Antibody mutations at an interface with ribosomal protein L27

The target is 60S ribosomal protein L27 from fabids: MVKFLKPNKAVVMLQGRFAGRKAVIIRSFDEGTRDRPYGHCLVAGISKYPSKVIRKDSAKKTAKKSRVKAFIKLVNYTHVMPTRYTLDVDLKEVVTPDVLVSKDKKVTAAKETKKRLEERFKSGKNRWFFSKLRF

We start from this antibody Fv, numbered sequentially along each chain: VH: QVQLVQSGAEVKKPGASVKVSCKASGYTFTDYPINWVRQATGQGLEWMGWIAPSIPLVGYAQKFQGRVTMTRNTSISTAYMELSSLRSEDTAVYYCARPLSPMYFFTLAYWGQGTTVTVSS VL: QSVLTQPPSVSAAPGQKVTISCSGSSSNIGDSGVSWYQQLPGTAPKLLIYDDNKRPSGIPDRFSGSKSGTSATLGITGLQTGDEADYYCGTMVSEIFPSLVFGGGTKLTVL

Computed backbone of the complex, before any changes:
């Protein structure tokens, strides 16, 4: 079980405001921390998914459809489900636990996370991650 | 004490559907997924799928895609598995099971008593 | 044919030791924890071992588990007639969502 809750593992949020959203683990805290003495992880995920892009779309329309909204959250292991997918977008230096205690840092980290996720989507890689789960 | 109590035995004709219920008690139902496993007479265990604890997210074994539907009613702590287009080879005991902990998602520590489904002409 | 291979049967006398193997691949046993289940005749399966070698509360220490590479082993010492049952290994295989696969089962006969 612990093997599947490691950095770069794609997960599905099981509870909270972002239930059903896909996210990636940035850091794992298997033994917890002083403030959270239980297994938990730092995730970055998609709150608003990009739209399907077609060949005939203009460059401007393609850019608008490729927009992503991101979230950053510390999550109890009981609130995520691991998947077989990984996402190797480097977010480790952008998304840290420290950004969550400062509103300015959180906004900055979310903007950079959004940028890097949009670049990955435009590359055509990781299509599963950028598709909304249907319920 | 964790308990999973399943609905009673069913006899069905080929082509029909069956819906098995699994009522949970002794824990917070929305904290744990429910897995479904079946076993034909004299055969091994066969995993069918799982349903997430608090949202309608499911994962089905490929073999059952298109024939199985797993649902839940959280207000009465009950999970359901419905299997359609029944065939004689679907004759089996059907189990619901809960993992040991959410971290051990497929370590099935608590099992229902089983529901026998017989499919015959 | 099962992804996880177990011998169809094993037997041993009371008081002796028996082992049951479970062979898989790097994509399942090699990558995921292994659980073992006991199924007594006419009953639901019972969890014996999880995460390769851990026992849940209430399982005596004469049941043990181990893993080497892509193969897992259940060990039973001090064999009792009540241990006569079917034994299954299970592990996670990653797909879009994690899925569970079981071995074909091993019938233990206590002679």
């Amino acid at each position: 079980m612990v093997k599947f809750l490691k950095p770069n593992k794609a997960v599905v949020m099981l509870q909270g405001r972002f239930a059903g959203r896909k996210a990636v683990i940035i850091r794992s805290f298997d033994e917890g921390t002083r403030d959270r003495p239980y297994g938990h992880c730092l995730v970055a995920g998609i709150s608003k998914y990009p739209s399907k892009v077609i060949r005939k779309d203009s460059a401007k329309k393609t850019a608008k459809k490729s927009r992503v909204k991101a979230f950053i959250k510390l999550v109890n292991y009981t609130h995520v489900m691991p998947t077989r997918y990984t996402l190797d977008v480097d977010l480790k230096e952008v998304v840290t636990p420290d950004v969550l205690v400062s509103k300015d840092k959180k906004v900055t980290a979310a903007k950079e996370t959004k940028k890097r996720l949009e670049e990955r989507f435009k590359s055509g890689k990781n299509r599963w991650f950028f598709s909304k789960l249907r319920f | 004490q964790v308990q999973l109590v399943q609905s009673g035995a069913e006899v069905k004709k080929p082509g029909a559907s069956v819906k098995v219920s699994c009522k949970a008690s002794g824990y917070t139902f929305t904290d744990y997924p429910i897995n479904w496993v079946r076993q034909a007479t004299g055969q091994g265990l066969e995993w069918m799928g799982w349903i997430a604890p608090s949202i309608p997210l499911v994962g089905y074994a490929q073999k059952f895609q298109g024939r199985v539907t797993m649902t839940r009613n959280t207000s009465i702590s009950t999970a359901y598995m419905e299997l359609s287009s029944l065939r004689s080879e679907d004759t089996a005991v059907y189990y619901c099971a809960r993992p040991l902990s959410p971290m051990y998602f497929f370590t099935l520590a608590y099992w229902g008593q089983g529901t026998t489904v017989t499919v015959s002409s | 044919q099962s992804v996880l291979t177990q011998p169809p049967s094993v037997s041993a006398a009371p008081g002796q030791k028996v082992t049951i193997s479970c062979s898989g691949s790097s994509s399942n046993i090699g990558d995921s924890g292994v659980s073992w289940y006991q199924q007594l005749p006419g009953t639901a399966p019972k969890l014996l071992i999880y995460d390769d070698n851990k026992r849940p509360s209430g399982i005596p220490d004469r049941f043990s588990g181990s893993k080497s590479g892509t193969s897992a082993t259940l060990g039973i010492t001090g064999l009792q007639t009540g241990d006569e049952a079917d034994y299954y290994c299970g592990t996670m295989v990653s797909e879009i969502f994690p899925s569970l696969v079981f071995g074909g089962g091993t019938k233990l006969t206590v002679l």

All structures and outcomes here come from computation, not from experiment.

The site is largely hydrophobic. From the heavy chain, CDR-H2 lies against target Val12, Met81, Leu133 and Phe135, while CDR-H3 reaches target Tyr77, Thr78 and Met81. From the light chain, CDR-L3 follows the target from Met81 to Tyr85 and also meets its Phe4 and Trp128. Each variant is made from, and compared with, the best design so far, which we call the parent sequence.

1. Heavy S54H replaces a CDR-H2 serine that hydrogen-bonds to the backbone of target Leu14. We examine binding, and the predicted result is a loss relative to the parent sequence, which we keep. The variant cannot be placed reliably, but a bulky imidazole probably cannot reproduce a bond made by a short hydroxyl group.

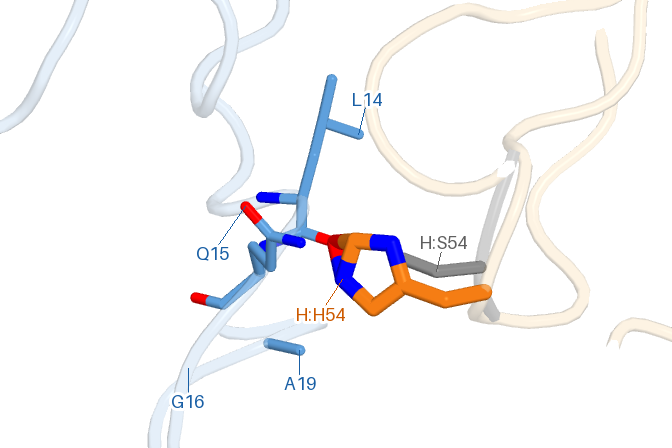
Heavy S54H is shown with the old side chain in gray, the new one in orange, and target Leu14, Gln15, Gly16 and Ala19 in blue. These views use one predicted model apiece and draw its polar contacts as dashes; some don't hold up in repeat predictions, and the text doesn't count them.

2. Light I96P changes a CDR-L3 isoleucine resting against target Tyr85 and Trp128. The complex is predicted to be looser than with the parent sequence, so isoleucine stays. No dependable structure emerges. Proline offers those aromatic rings less side chain, removes a backbone NH and constrains the loop, and any of these could matter.

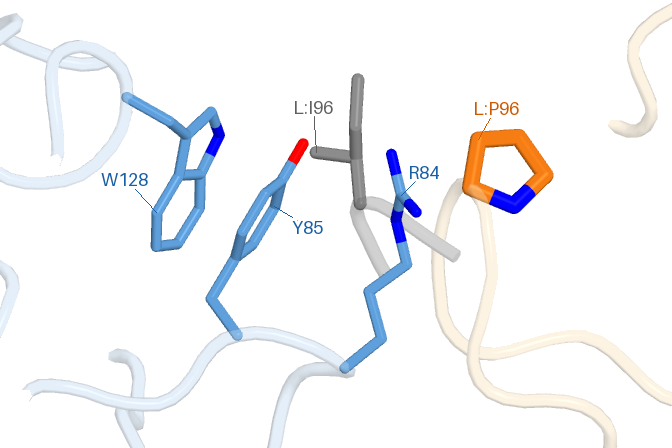
Light I96P is overlaid on the parent's pose beside target Arg84, Tyr85 and Trp128.

3. Here we examine heavy V58P with light M92L. The valine has no consistent target contact, and the methionine touches target Phe4. Predicted binding is diminished, and the pair is dropped. With the variant's placement uncertain and both mutations made together, this result alone cannot assign the blame.

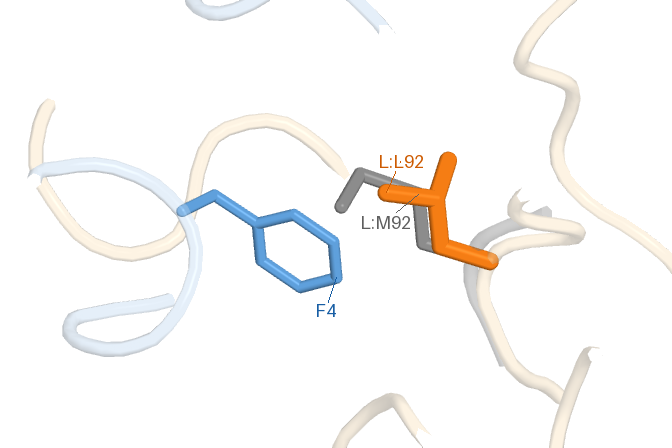
Light M92L is overlaid on the parent's pose beside target Phe4.

4. Heavy T30D alters a CDR-H1 threonine that only grazes target Gln15. The mutation weakens computed affinity and is set aside. It adds a negative charge at the rim of the site, but there is no trustworthy geometry to explain the loss.

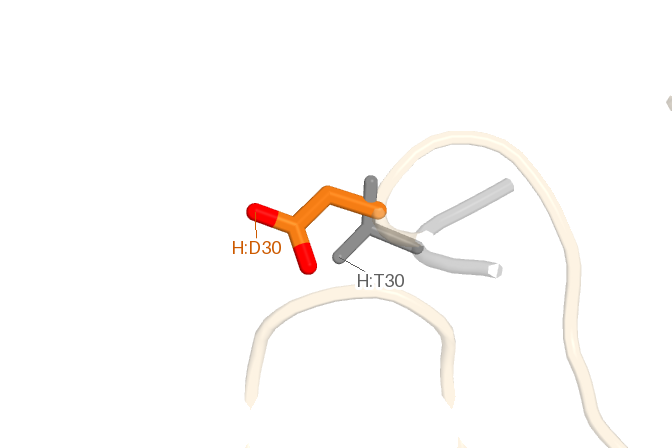
Heavy T30D is shown with no target residue near enough to draw.

5. Light G30S gives a side chain to a CDR-L1 glycine that brushes target Lys3. The variant is predicted to underperform the parent sequence, so glycine remains. Its contacts are unresolved, though the loop may need a backbone conformation that glycine adopts more easily.

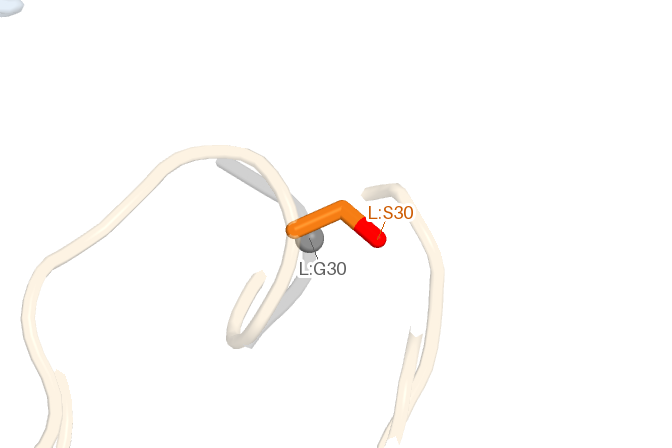
Light G30S is overlaid on the parent's pose, with no target residue near enough to draw.

6. Heavy W50Y comes with light D31Y. The tryptophan lies against target Met81, and the aspartate skims target Lys3 and Phe4. For binding, the computed result is a loss, and neither mutation is kept. The modelled arrangement is unreliable. A smaller ring may cover Met81 less well, or the new light-chain ring may crowd the target's N-terminal segment.

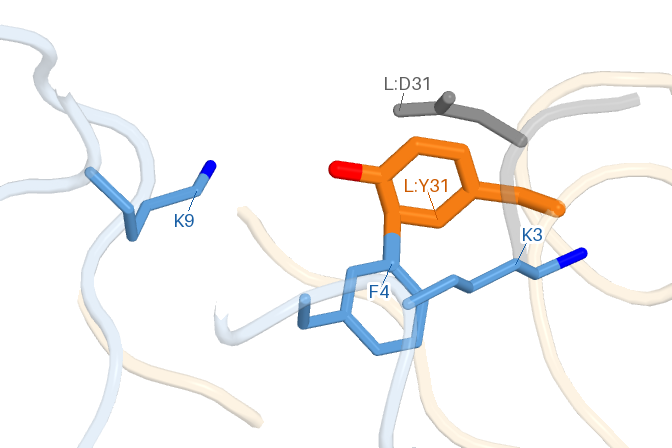
Light D31Y is shown with target Lys3, Phe4 and Lys9.

7. Heavy L57I changes a CDR-H2 leucine nestled among target Val12, Leu133 and Phe135. The complex is expected to be looser than with the parent sequence, so leucine stays. We cannot read the new contacts with confidence. Because these residues are isomers, shape is the likely issue, with isoleucine branching closer to the backbone.

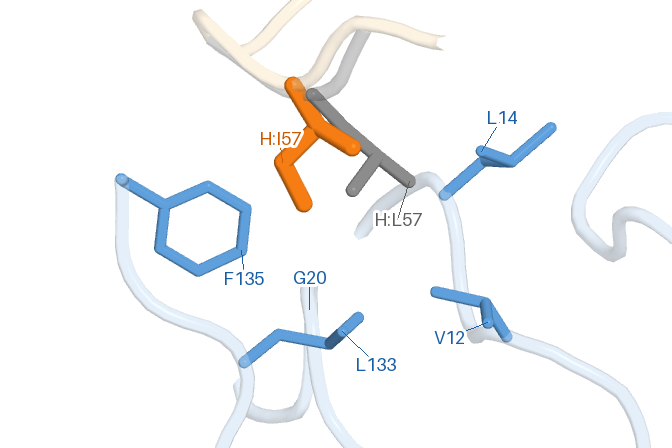
Heavy L57I is overlaid on the parent's pose among target Val12, Leu14, Leu133 and Phe135.

8. Here light M92L is examined alone, at the CDR-L3 methionine touching target Phe4. Predicted binding is enhanced, and this becomes the parent sequence. Leucine keeps the Phe4 contact, and heavy Phe106 now meets target Met81. Meanwhile, light Glu95 loses its backbone hydrogen bond to target Arg84, and light Phe97 and Pro98 leave target Leu133 and Met81, respectively. The less flexible leucine may seat the phenyl ring better. This also points to heavy V58P as the liability in variant 3.

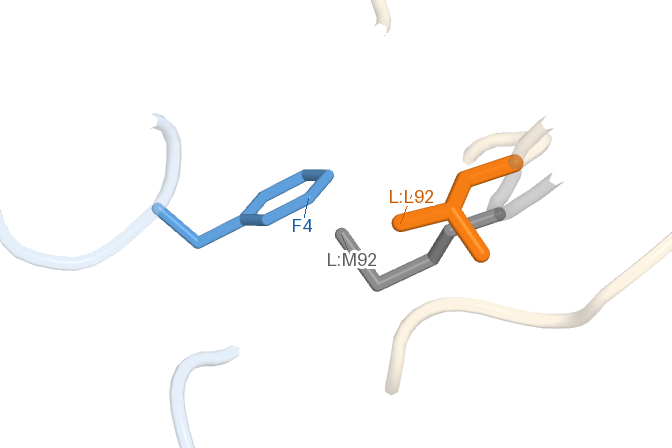
Light M92L is shown with target Phe4.

9. Heavy L57V and heavy P102I change the leucine beside target Val12, Leu133 and Phe135, and a CDR-H3 proline against target Thr78. Together they greatly weaken predicted affinity and are discarded. No reliable placement is found. Valine shares the early branching of the isoleucine in variant 7, and losing proline may loosen CDR-H3, but we cannot separate these effects.

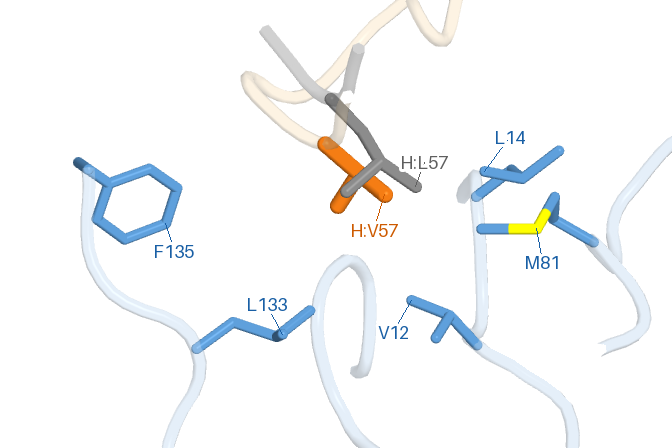
Heavy L57V is shown with target Val12, Leu14, Met81, Leu133 and Phe135.

10. Heavy M103K replaces a CDR-H3 methionine that now touches target Asp30 and Tyr77. The variant is predicted to outbind the parent sequence and takes its place. Lysine contacts target Val2 and Asp30. Heavy Ala52 and Leu57 gain contact with target Leu14, while heavy Pro56 leaves target Phe135. A positive charge near Asp30 plausibly helps, although no salt bridge is seen.

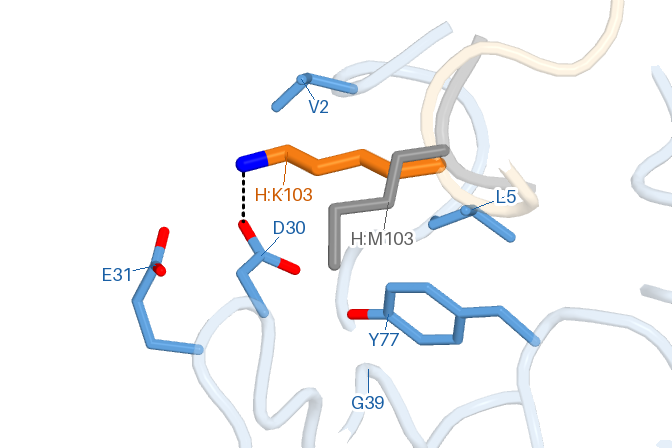
Heavy M103K is shown with target Val2, Asp30, Glu31 and Tyr77.

11. Heavy D31S is paired with light P98F. The aspartate hydrogen-bonds to target Gln15 and touches Thr78, and the proline meets target Phe4 and Pro82. The predicted result is a loss of binding, so the parent sequence stands. Serine keeps Thr78 but not the hydrogen bond, while phenylalanine touches target Phe4 and Arg84. Among other shifts, light Glu95 regains its backbone bond to target Arg84, and light Asp31 loses one to target Lys3. The lost polar contacts may outweigh the gains.

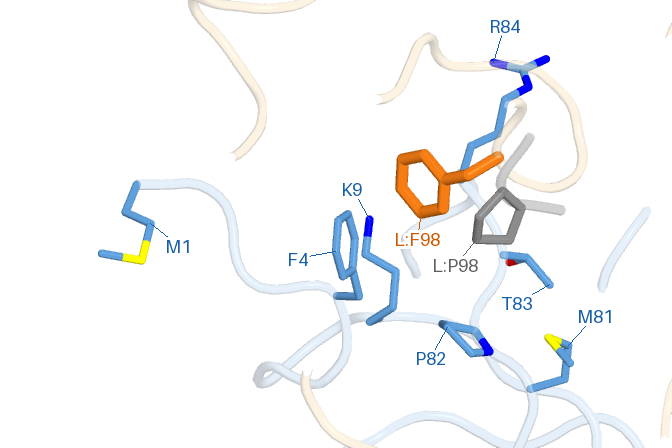
Light P98F is shown with target Phe4, Met81, Pro82 and Arg84.

12. Heavy A52W and light F97Y enlarge an alanine beside target Leu14 and a phenylalanine against target Val12, Met81 and Thr83. The modelled complex is far looser, and both are dropped. Tryptophan still touches Leu14, but heavy Leu57 no longer does, and tyrosine loses Val12. Heavy Asp31 and Phe106 also part from target Thr78 and Met81, respectively. Crowding in CDR-H2 or a hydroxyl in a hydrophobic patch could be responsible.

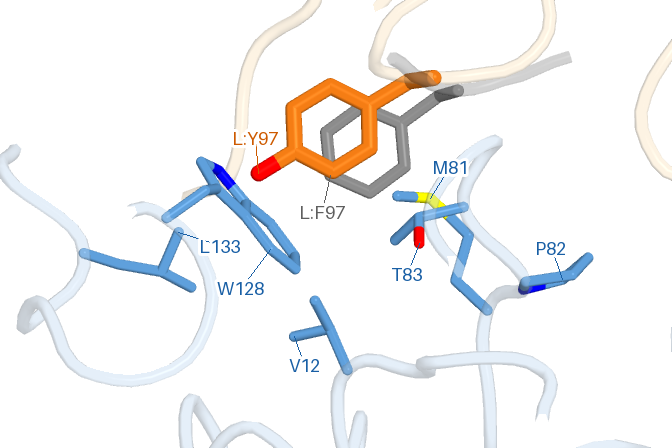
Light F97Y is shown with target Val12, Met81, Thr83, Trp128 and Leu133.

13. Here we examine heavy F106H with light P98F. The heavy phenylalanine touches target Met1 and Met81, and the proline touches target Phe4 and Pro82. Computed binding is enhanced, and both enter the parent sequence. Histidine meets target Phe4, while light Phe98 has no lasting target contact. Heavy Pro33 gains target Met81, and heavy Phe105 gains target Phe4 and Pro82, so the benefit may come from loops settling differently. Neither mutation is isolated, but since P98F is tolerated here, heavy D31S becomes the likelier cause of the loss in variant 11.

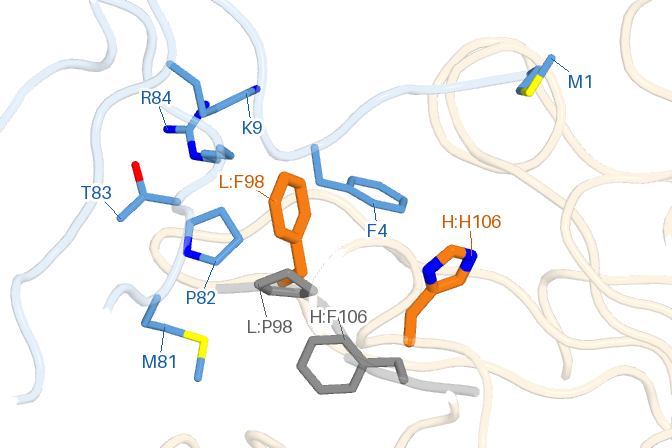
Light P98F and heavy F106H are shown with target Met1, Phe4, Met81 and Pro82.

14. Light S94W and light F98W replace a serine touching target Arg84 and the phenylalanine that lacks a regular target partner. The pair improves predicted affinity and is carried forward. Light Trp94 spans target Phe4, Pro82, Thr83 and Arg84, and light Trp98 reaches target Met81. Heavy Asp31 gains a hydrogen bond to target His79, while heavy Pro33 and Leu57 leave target Met81 and Val12, respectively. The broad indole rings probably cover more of this surface, though their separate contributions are unknown.

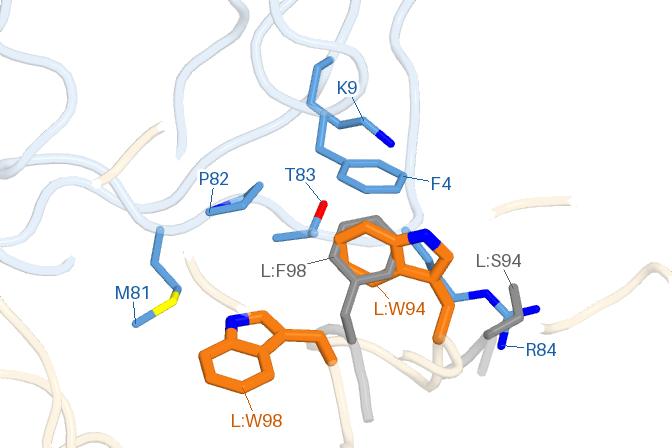
Light S94W and F98W are shown with target Phe4, Met81, Pro82, Thr83 and Arg84.

15. Heavy D31L and light W94H change the aspartate that touches target Thr78 and bonds to His79, and the tryptophan spanning target Phe4 and Pro82 through Arg84. The variant is predicted to underperform the parent sequence by a wide margin and is discarded. Leucine retains only Thr78, histidine retains only Phe4, and heavy Ser54 loses contact with target Gln15. The missing hydrogen bond, the smaller ring or both may account for this.

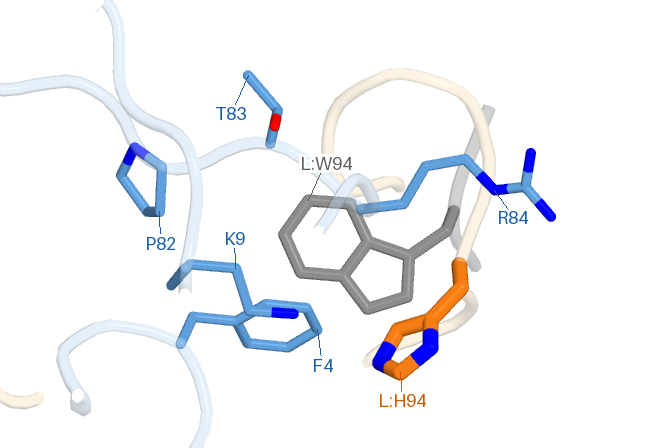
Light W94H is shown with target Phe4, Lys9, Pro82, Thr83 and Arg84.

The best design is variant 14, which has a confidently modelled interface and is predicted to bind far better than the start. It carries heavy M103K and F106H with light M92L, S94W and P98W.

Its sequence is: VH: QVQLVQSGAEVKKPGASVKVSCKASGYTFTDYPINWVRQATGQGLEWMGWIAPSIPLVGYAQKFQGRVTMTRNTSISTAYMELSSLRSEDTAVYYCARPLSPKYFHTLAYWGQGTTVTVSS VL: QSVLTQPPSVSAAPGQKVTISCSGSSSNIGDSGVSWYQQLPGTAPKLLIYDDNKRPSGIPDRFSGSKSGTSATLGITGLQTGDEADYYCGTLVWEIFWSLVFGGGTKLTVL

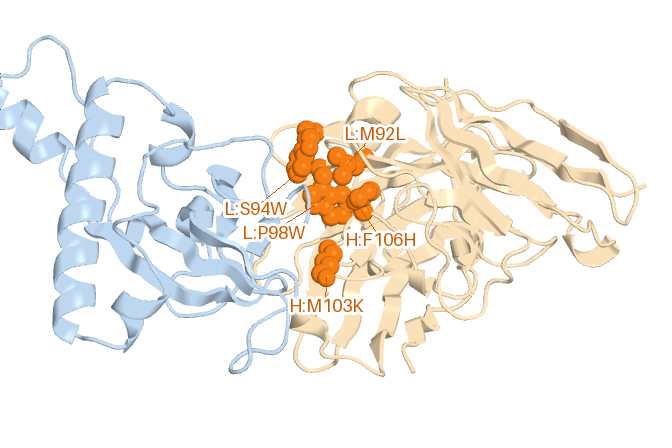
The whole final complex is shown with the target in pale blue, the binder in pale orange, and side chains that differ from the start as orange spheres.

So what does this target want? The predictions favor a hydrophobic, ring-rich CDR-L3. Light Leu92 meets target Phe4, light Trp94, Phe97 and Trp98 together cover target Met81 through Arg84, and light Ile96 rests against target Tyr85 and Trp128. Backbone hydrogen bonds tie this loop to target Arg84. Heavy Trp50 and Phe105 add aromatic cover over target Met81, Phe4 and Pro82.

Around that core, the predictions favor polar side chains on the heavy chain: a small hydroxyl at 54 for the target's Leu14 backbone, aspartate at 31 for target His79, and lysine at 103 near target Val2 and Asp30. Only light M92L and heavy M103K show their benefit individually.

The predictions disfavor proline at light 96 and probably heavy 58, beta-branching at heavy 57, histidine at heavy 54, aspartate at heavy 30 and serine at light 30. More tentatively, since the evidence comes from paired mutations, they argue against bulk at heavy 52, a hydroxyl at light 97, replacing heavy Asp31 or Pro102, and shrinking the tryptophans at heavy 50 and light 94.